# Fitting a nanobody to a helical surface

How can a binder cover greasy side chains and exposed backbone while satisfying the charged groups beside them? That is the problem posed by this largely helical site on the MTTase N-terminal domain of tRNA-2-methylthio-N(6)-dimethylallyladenosine synthase from Acetivibrio thermocellus.

Target: KLYCLNTFGCQMNEHDSEKLAGMLAEMGYAETDNVNESDLVIYNTCCVRENAELKVYGHLGMLKPLKNQKPDLVIAVCGCMMQQPEVVEHIKKTYSHVDLIFGTHNLYKFPELLYSAMD

Starting nanobody: EVQLVESGGGLVQPGGSLTLSCAASGSTISGYLMAWYRQAPGKKRELVAGIDDDGWTVYMDSVKGRFTISRDNAKNSVYLQMNSLRAEDTAVYYCAAILVDYLGDYDYWGQGTLVTVSS

Here is the predicted structure of the unmutated complex.
């Protein structure tokens, strides 16, 4: 299985991205830069820049047609941007094709969350 | 407000190639997520390829490996290189840009350029 990890915003997210990559490697995933061959696409988001938020939304919008063609594709969004309830509510309402939304406090739960989303 | 004008469409034989161009005016496309869509007669408009301003790309499976989206922010332009064309690629091709407060919807669309793939 392949994953594409996108880190948006700031260098403070890099540590969390390294943890996610380590967890995915332990689960047998390999990294790819190509979203089209991915079984899992993850956005690790930072709330420092307004343009990063808008870019995440644009990416999620473009992934909807891809997920319609590949229903087994898992789409996850995490990071400090997901600590904002209004952002989470917006994603749930507007981007219903997103499978997982979790904040920085729940990073350690990622393997559990991923296995649950695949069902 | 961005105006988008597509060009480069035409009649081509199966196996042939075309390069579509999308010239933007009114504002820079820097910071926009850009995409190509197409609509065949009697069919719904579908995403073909997308690109953000950092070079992230997505392609629908039907065109992956044959089409390449690119952008040149200095020329305020987006391109679609189409190789190994097939009859099912016959469609009107539209350039789109997303400047987002809210969305998942594209803010600006071009008028379209017709591509016909026929013997």
């Amino acid at each position: 299985k392949l994953y594409c990890l996108n880190t948006f915003g700031c260098q403070m997210n890099e540590h969390d991205s390294e943890k996610l990559a380590g967890m995915l490697a332990e689960m047998g995933y390999a990294e790819t830069d190509n979203v089209n061959e991915s079984d899992l696409v993850i956005y690790n988001t930072c709330c420092v820049r307004e343009n990063a938020e808008l870019k995440v939304y644009g990416h999620l919008g473009m992934l909807k047609p891809l997920k319609n063609q590949k229903p087994d594709l898992v789409i996850a969004v995490c990071g400090c941007m997901m600590q904002q309830p209004e952002v989470v509510e917006h994603i749930k309402k507007t981007y219903s094709h997103v499978d997982l939304i979790f904040g920085t406090h729940n990073l350690y739960k990622f393997p559990e969350l991923l296995y649950s989303a695949m069902d | 407000e961005v105006q988008l004008v597509e060009s480069g469409g035409g009649l081509v034989q199966p196996g042939g190639s075309l390069t579509l161009s999308c010239a933007a005016s009114g504002s820079t496309i820097s910071g926009y997520l850009m995409a190509w869509y197409r609509q065949a007669p009697g069919k719904k408009r579908e995403l073909v390829a997308g690109i953000d301003d950092d070079g992230w790309t997505v392609y629908m499976d039907s065109v992956k490996g044959r089409f390449t989206i690119s952008r040149d922010n200095a020329k305020n332009s987006v391109y679609l290189q189409m190789n190994s064309l097939r009859a099912e690629d016959t469609a009107v091709y539209y350039c789109a840009a997303i400047l987002v407060d809210y969305l998942g919807d594209y803010d600006y669309w071009g008028q379209g350029t017709l591509v016909t793939v026929s013997s």

All structures and binding effects here are model predictions, and experiments might disagree. Numbering is sequential along each chain, without an antibody scheme. Each mutant changes the binder and is compared with the baseline, the best design so far.

## The CDR loops and the target helix

Does Y106->F sacrifice predicted binding strength?

Result: Yes, it does. This CDR3 tyrosine only grazes target M62, yet without its hydroxyl the binder cannot be placed reliably. So faint a contact does not explain the loss.

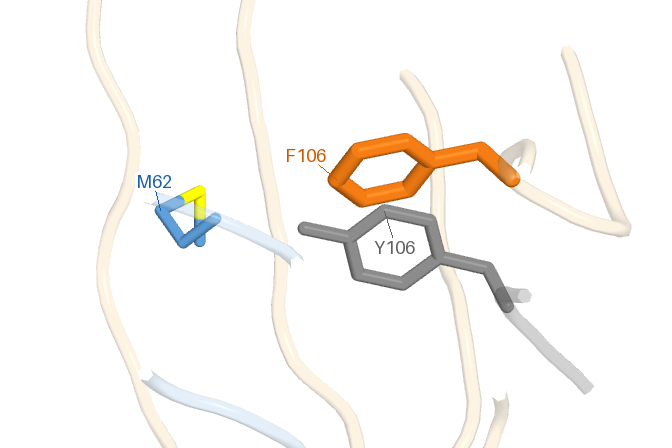
Y106->F near target M62, with the old side chain gray, the new one orange and the target blue. Each close-up shows one of several predicted models, with close polar atoms joined by dashes; a bond that most other predictions lack is treated as absent in the text.

Which direction does predicted binding move with L33->F + T57->V?

Result: It stays about flat. In CDR1, phenylalanine keeps leucine's contacts with target G58, H59 and M62 and adds K55. Binder position 57 skims target V35 and N36 either way. Neither change is kept.

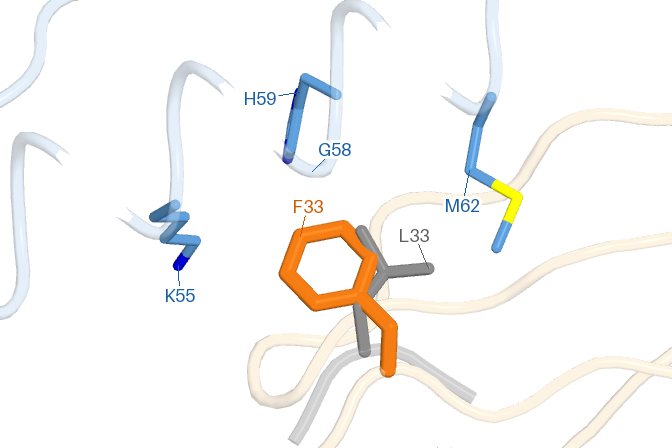
L33->F beside target K55, G58, H59 and M62.

Is modelled binding increased, decreased or unchanged by W56->H?

Result: Decreased. The CDR2 tryptophan rests against target V35, H59 and M62, while the mutant has no dependable pose. A smaller, more polar ring probably covers this patch less well.

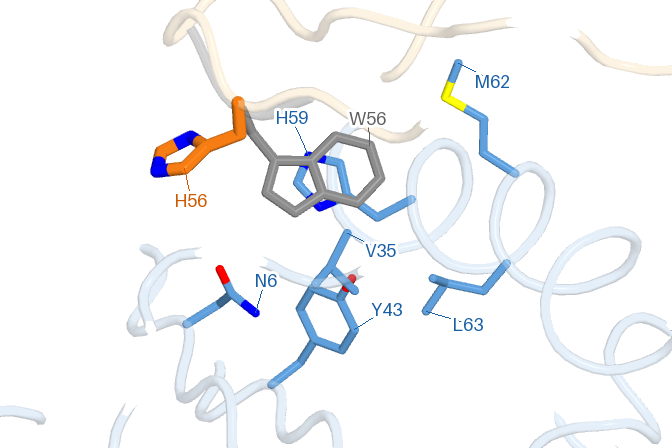
W56->H, overlaid on the earlier pose, near target V35, H59 and M62.

How would you characterise the predicted effect of D101->T + L103->Y?

Result: Favourable, and this becomes the baseline. In CDR3, T101 brushes target L54 and Y57, where aspartate brushed only L54. Y103 gives up leucine's faint contacts with target H90, T94 and Y95. Elsewhere, binder L47 gains target M62, and binder W56 loses target V35. Removing a charge beside a leucine may help, but neither change can be credited alone.

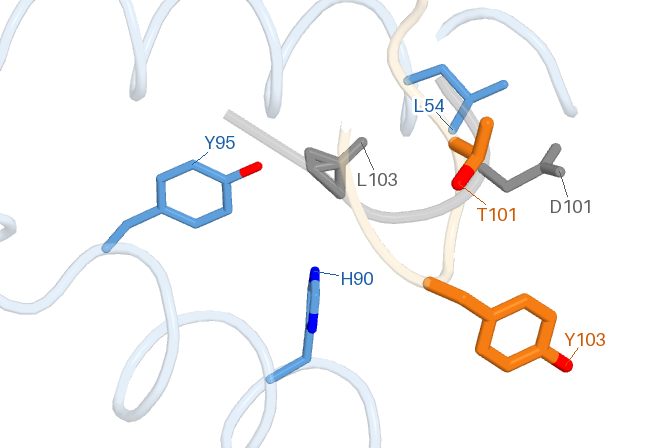
D101->T + L103->Y near target L54, H90 and Y95.

Suppose D52->G were present. Would we expect a poorer binder?

Result: Yes, a far poorer one. The CDR2 aspartate hydrogen-bonds to target H59, and the mutant's placement is uncertain. Glycine removes the bonding side chain and may also loosen the loop.

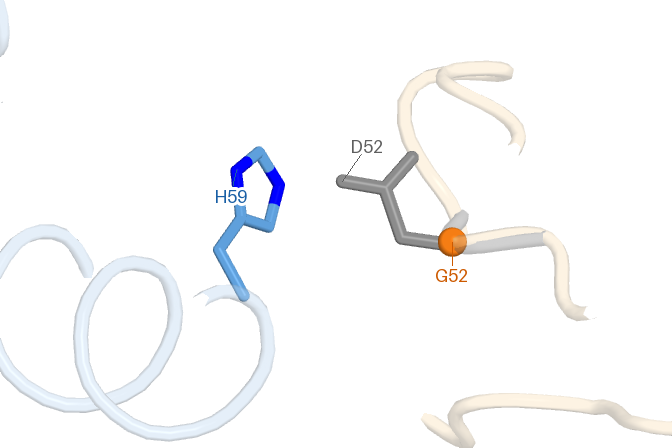
D52->G, overlaid on the earlier pose, near target H59.

Does V58->F + I98->F improve predicted recognition of the target?

Result: No, it worsens sharply. Binder V58 sits against target V35 and M62, and binder I98 just reaches that methionine. With both enlarged, no reliable pose emerges. Crowding is plausible, though either ring could be responsible.

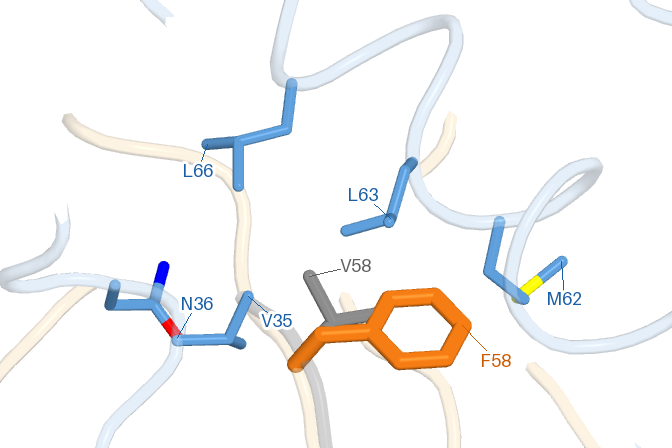
V58->F, overlaid on the earlier pose, near target V35, M62 and L66.

Does D107->Y sacrifice computed binding strength?

Result: No, strength improves, and the change joins the baseline. Neither residue at this CDR3 position touches the target steadily, although binder V100 gains packing against target G58. The benefit may be indirect, through loop shape or reduced negative charge.

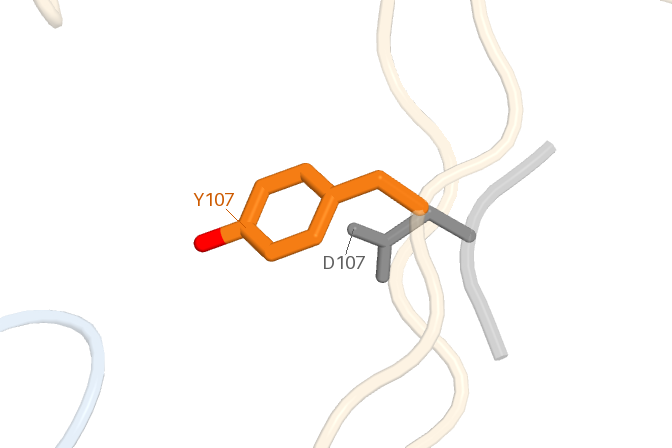
D107->Y, with no target residue close enough to draw.

Which way does modelled binding move with W56->S?

Result: Steeply downward. Tryptophan covers target H59 and M62, whereas the serine mutant cannot be positioned with confidence. As with histidine, the likely problem is the loss of a broad nonpolar face.

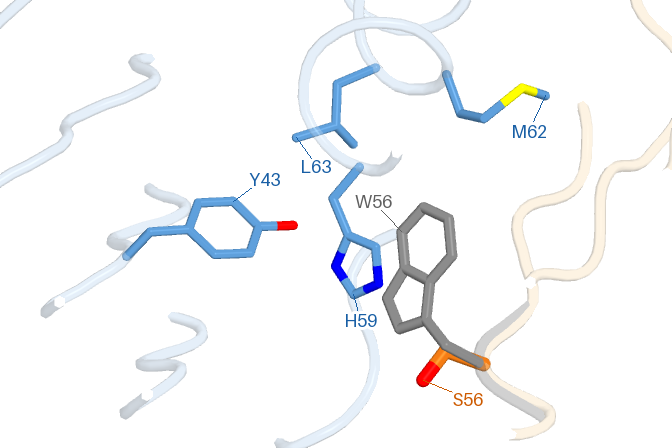
W56->S, overlaid on the earlier pose, near target H59, M62 and L63.

Does Y102->A leave predicted binding increased, decreased or unchanged?

Result: Essentially unchanged. The CDR3 tyrosine lies against target E53, L54 and Y57, while alanine instead makes a backbone hydrogen bond to target H90. That bond may offset the lost packing. The baseline keeps tyrosine.

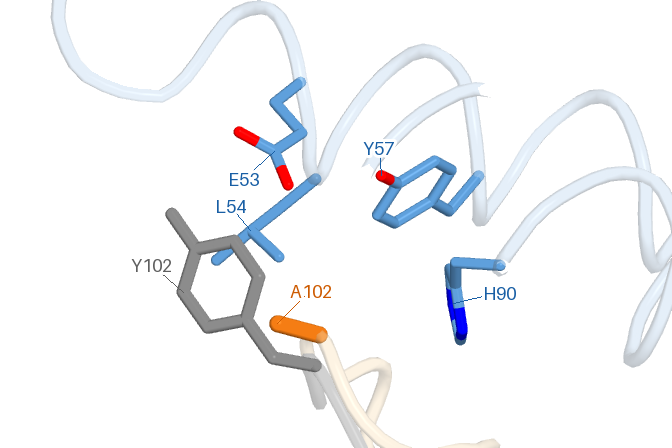
Y102->A near target E53, L54, Y57 and H90.

## CDR2 and its neighbours

What is the predicted effect of D52->H + D54->Q?

Result: Strongly unfavourable. Binder D52 hydrogen-bonds to target H59, and binder D54 forms a salt bridge with target K55. Replacing both leaves no trustworthy pose. The earlier glycine mutant suggests that losing D52 could be enough, so the importance of D54 remains open.

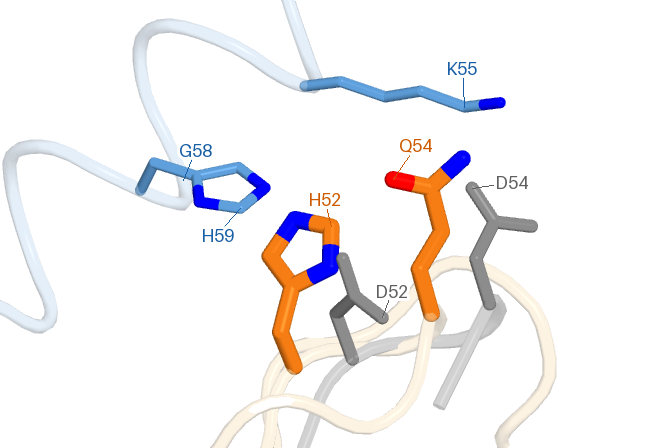
D52->H + D54->Q near target K55, G58 and H59.

Suppose A35->Y were present. Would the model predict a poorer binder?

Result: Yes, much poorer. This CDR1 alanine scarcely reaches target M62. Tyrosine packs against it and hydrogen-bonds to the backbone of target G61 and M62, while binder W56 gains target L63. However, binder L47, M60 and V100 lose their packing against target M62, P65 and L54, respectively. The large ring seems to win local contacts by disturbing the wider fit.

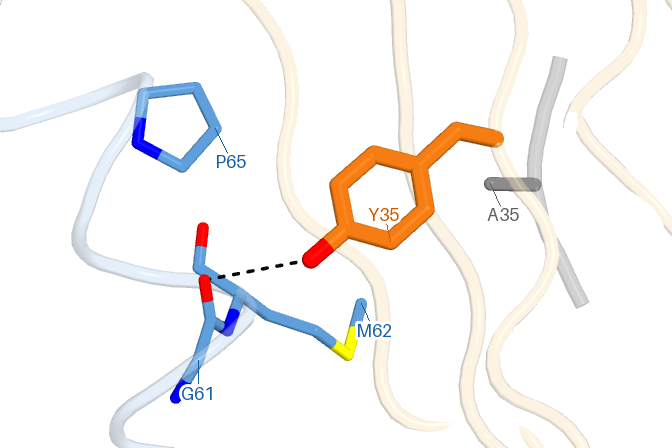
A35->Y beside target G61, M62 and P65.

Does G50->S + W56->E confer better recognition in the model?

Result: No, recognition is far worse. Binder G50 lightly touches target M62, and binder W56 covers target H59 and M62. The mutant finds no convincing placement. A carboxylate probably suits that patch poorly, though the serine may also contribute.

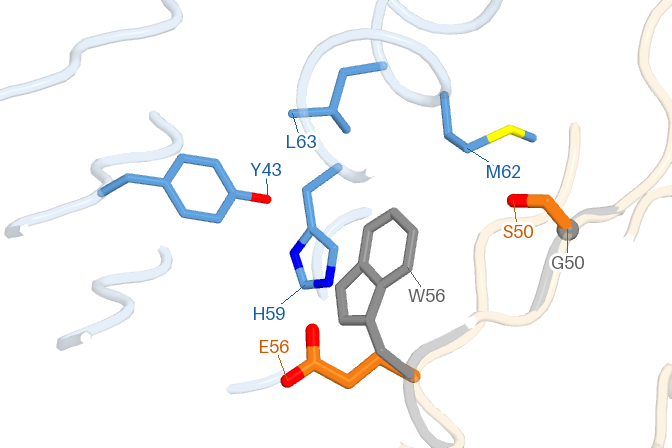
G50->S + W56->E, overlaid on the earlier pose, near target H59, M62 and L63.

Does W56->M + Y102->F cost predicted binding strength?

Result: Yes, a great deal. The baseline's tryptophan meets target H59 and M62, and its tyrosine meets target E53, L54 and Y57; the mutant's pose is unresolved. Since binder position 102 tolerates alanine, suspicion falls on methionine, which is hydrophobic but lacks tryptophan's rigid, flat surface.

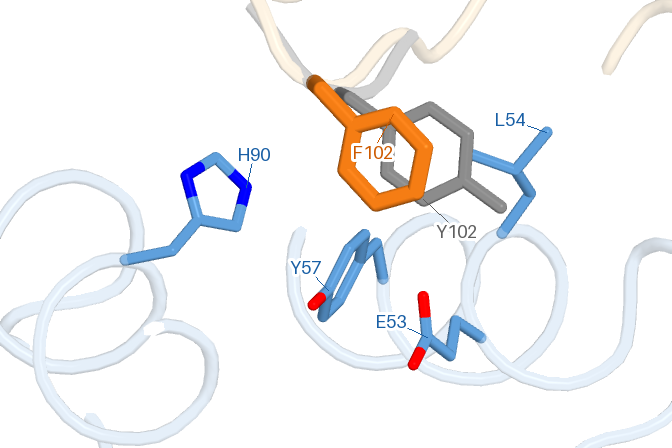
Y102->F, overlaid on the earlier pose, near target E53, L54, Y57 and H90.

## CDR3 and the target's glycines

In which direction does D105->F move predicted binding?

Result: Upward, giving a new baseline. Aspartate's hydrogen bond to target Y95 gives way to packing against target G58, G61 and M62. Glycines leave a helix's backbone exposed, which plausibly offers the ring a flat seat. Binder Y102 also gains a backbone hydrogen bond to target H90, while binder K64 loses packing against target N36.

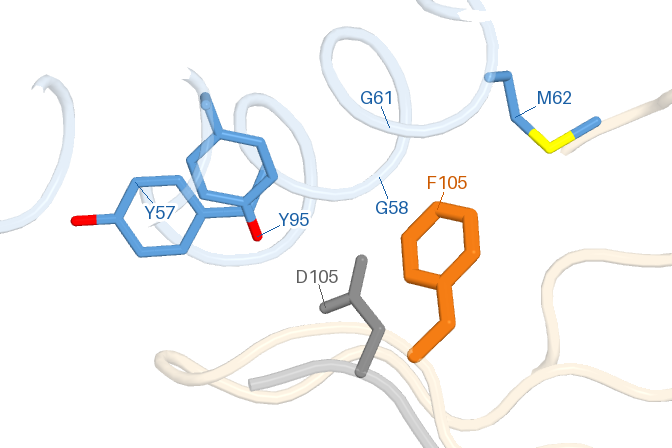
D105->F near target G58, G61, M62 and Y95.

Would you classify computed binding after F105->H as increased, decreased or unchanged?

Result: About unchanged, so phenylalanine stays. Histidine trades the packing against target G58, G61 and M62 for a hydrogen bond to target Y95, and binder Y102 loses its bond to target H90. Aspartate also bonds to Y95 yet trails phenylalanine, so a ring or the absence of negative charge may matter.

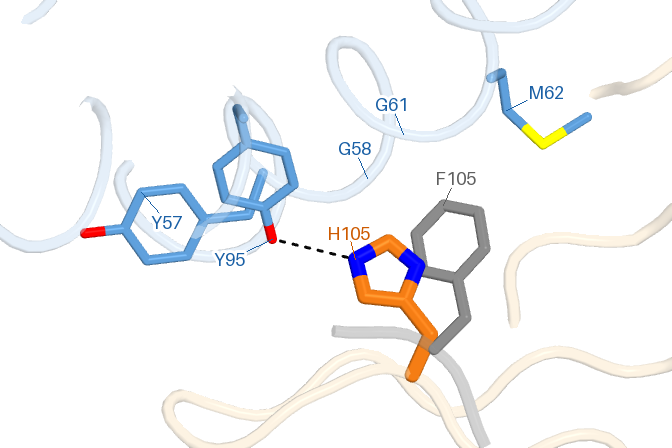
F105->H near target G58, G61, M62 and Y95.

How does F105->L affect modelled binding?

Result: Unfavourably. Leucine keeps target G61 but loses G58 and M62, and packing against target N36 passes from binder Y59 to binder K64. A branched side chain apparently fits this surface less well than a ring.

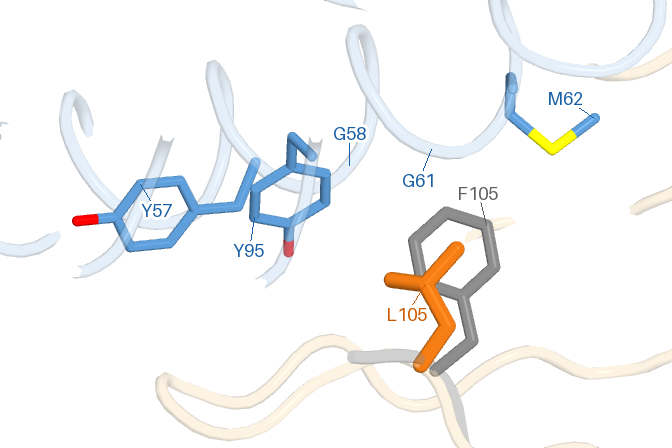
F105->L near target G58, G61 and M62.

## From the edge of CDR2 across to CDR3

Suppose Y59->P were present. Would predicted binding be poorer?

Result: Yes, it would. Both residues pack against target N36 and hydrogen-bond to it through their backbone, and binder K64 gains packing there. These contacts do not explain the decline; proline may strain the binder's backbone.

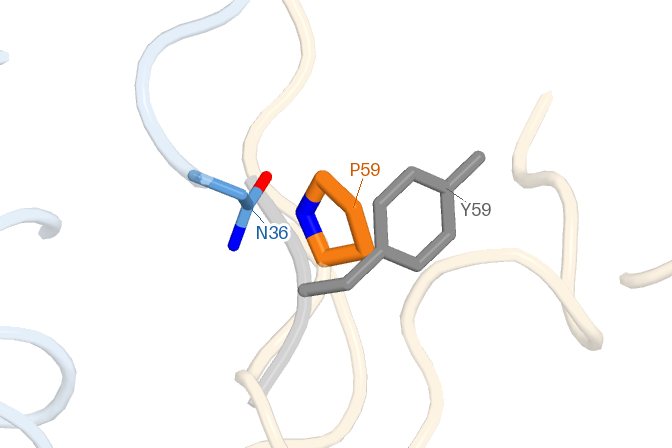
Y59->P beside target N36.

Does Y59->F improve computed recognition?

Result: No, recognition is about the same. The backbone hydrogen bond to target N36 survives, although the packing there goes. The hydroxyl appears dispensable, but the baseline retains tyrosine.

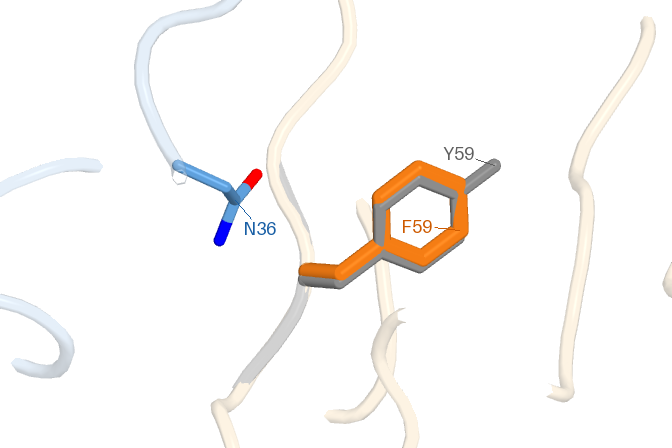
Y59->F beside target N36.

Does V100->T + F105->D sacrifice predicted strength?

Result: Yes, strength falls. Threonine keeps valine's packing against target Y57 and G58, but aspartate makes no steady contact where phenylalanine covered target G58, G61 and M62. Binder D54 and V58 lose packing against target K55 and V35, respectively, while binder K64 gains target N36. Undoing the earlier gain at binder position 105 probably contributes; threonine's own effect is unknown.

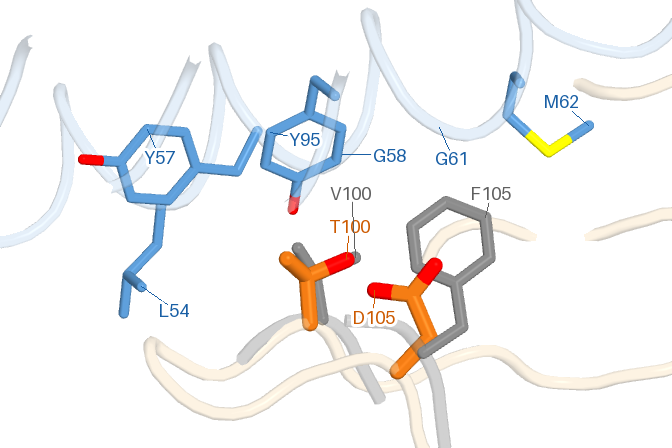
V100->T + F105->D near target Y57, G58, G61 and M62.

## The whole interface

The best design carries D101->T + L103->Y + D105->F + D107->Y, all in CDR3, and is predicted to bind far better than the start.

Final nanobody: EVQLVESGGGLVQPGGSLTLSCAASGSTISGYLMAWYRQAPGKKRELVAGIDDDGWTVYMDSVKGRFTISRDNAKNSVYLQMNSLRAEDTAVYYCAAILVTYYGFYYYWGQGTLVTVSS

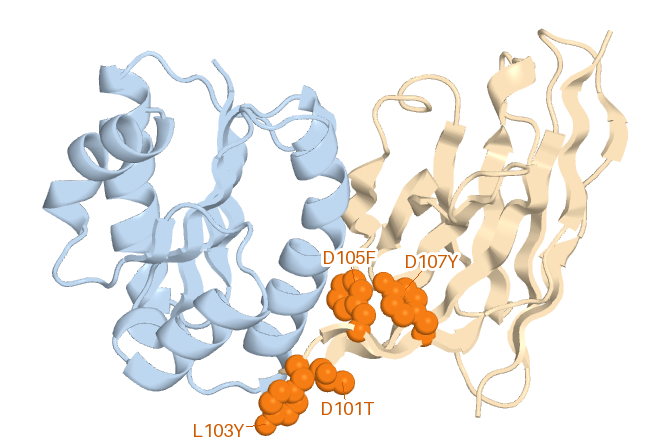
The final complex, with the target pale blue, the binder pale orange and side chains that differ from the start as orange spheres.

So what does this target want? The predictions favour nonpolar cover around target M62, supplied by binder L33, L47, W56, V58 and F105. They favour tryptophan at binder position 56 and aspartate at 52, facing target H59; every mutant replacing either fares worse. Around this centre, binder D54 pairs with target K55, binder V100 meets target Y57 and G58, and framework M60 rests against target P65, L66 and Q69.

In CDR3, the predictions favour phenylalanine or histidine at 105, tyrosine at 107, and T101 together with Y103. Each improvement removes an aspartate from this loop, although charge is never isolated as the cause. Binder position 102 tolerates alanine, and 59 tolerates phenylalanine.

The predictions argue against tyrosine at binder position 35, paired phenylalanines at 58 and 98, proline at 59, leucine or aspartate at 105, and removing the hydroxyl of Y106.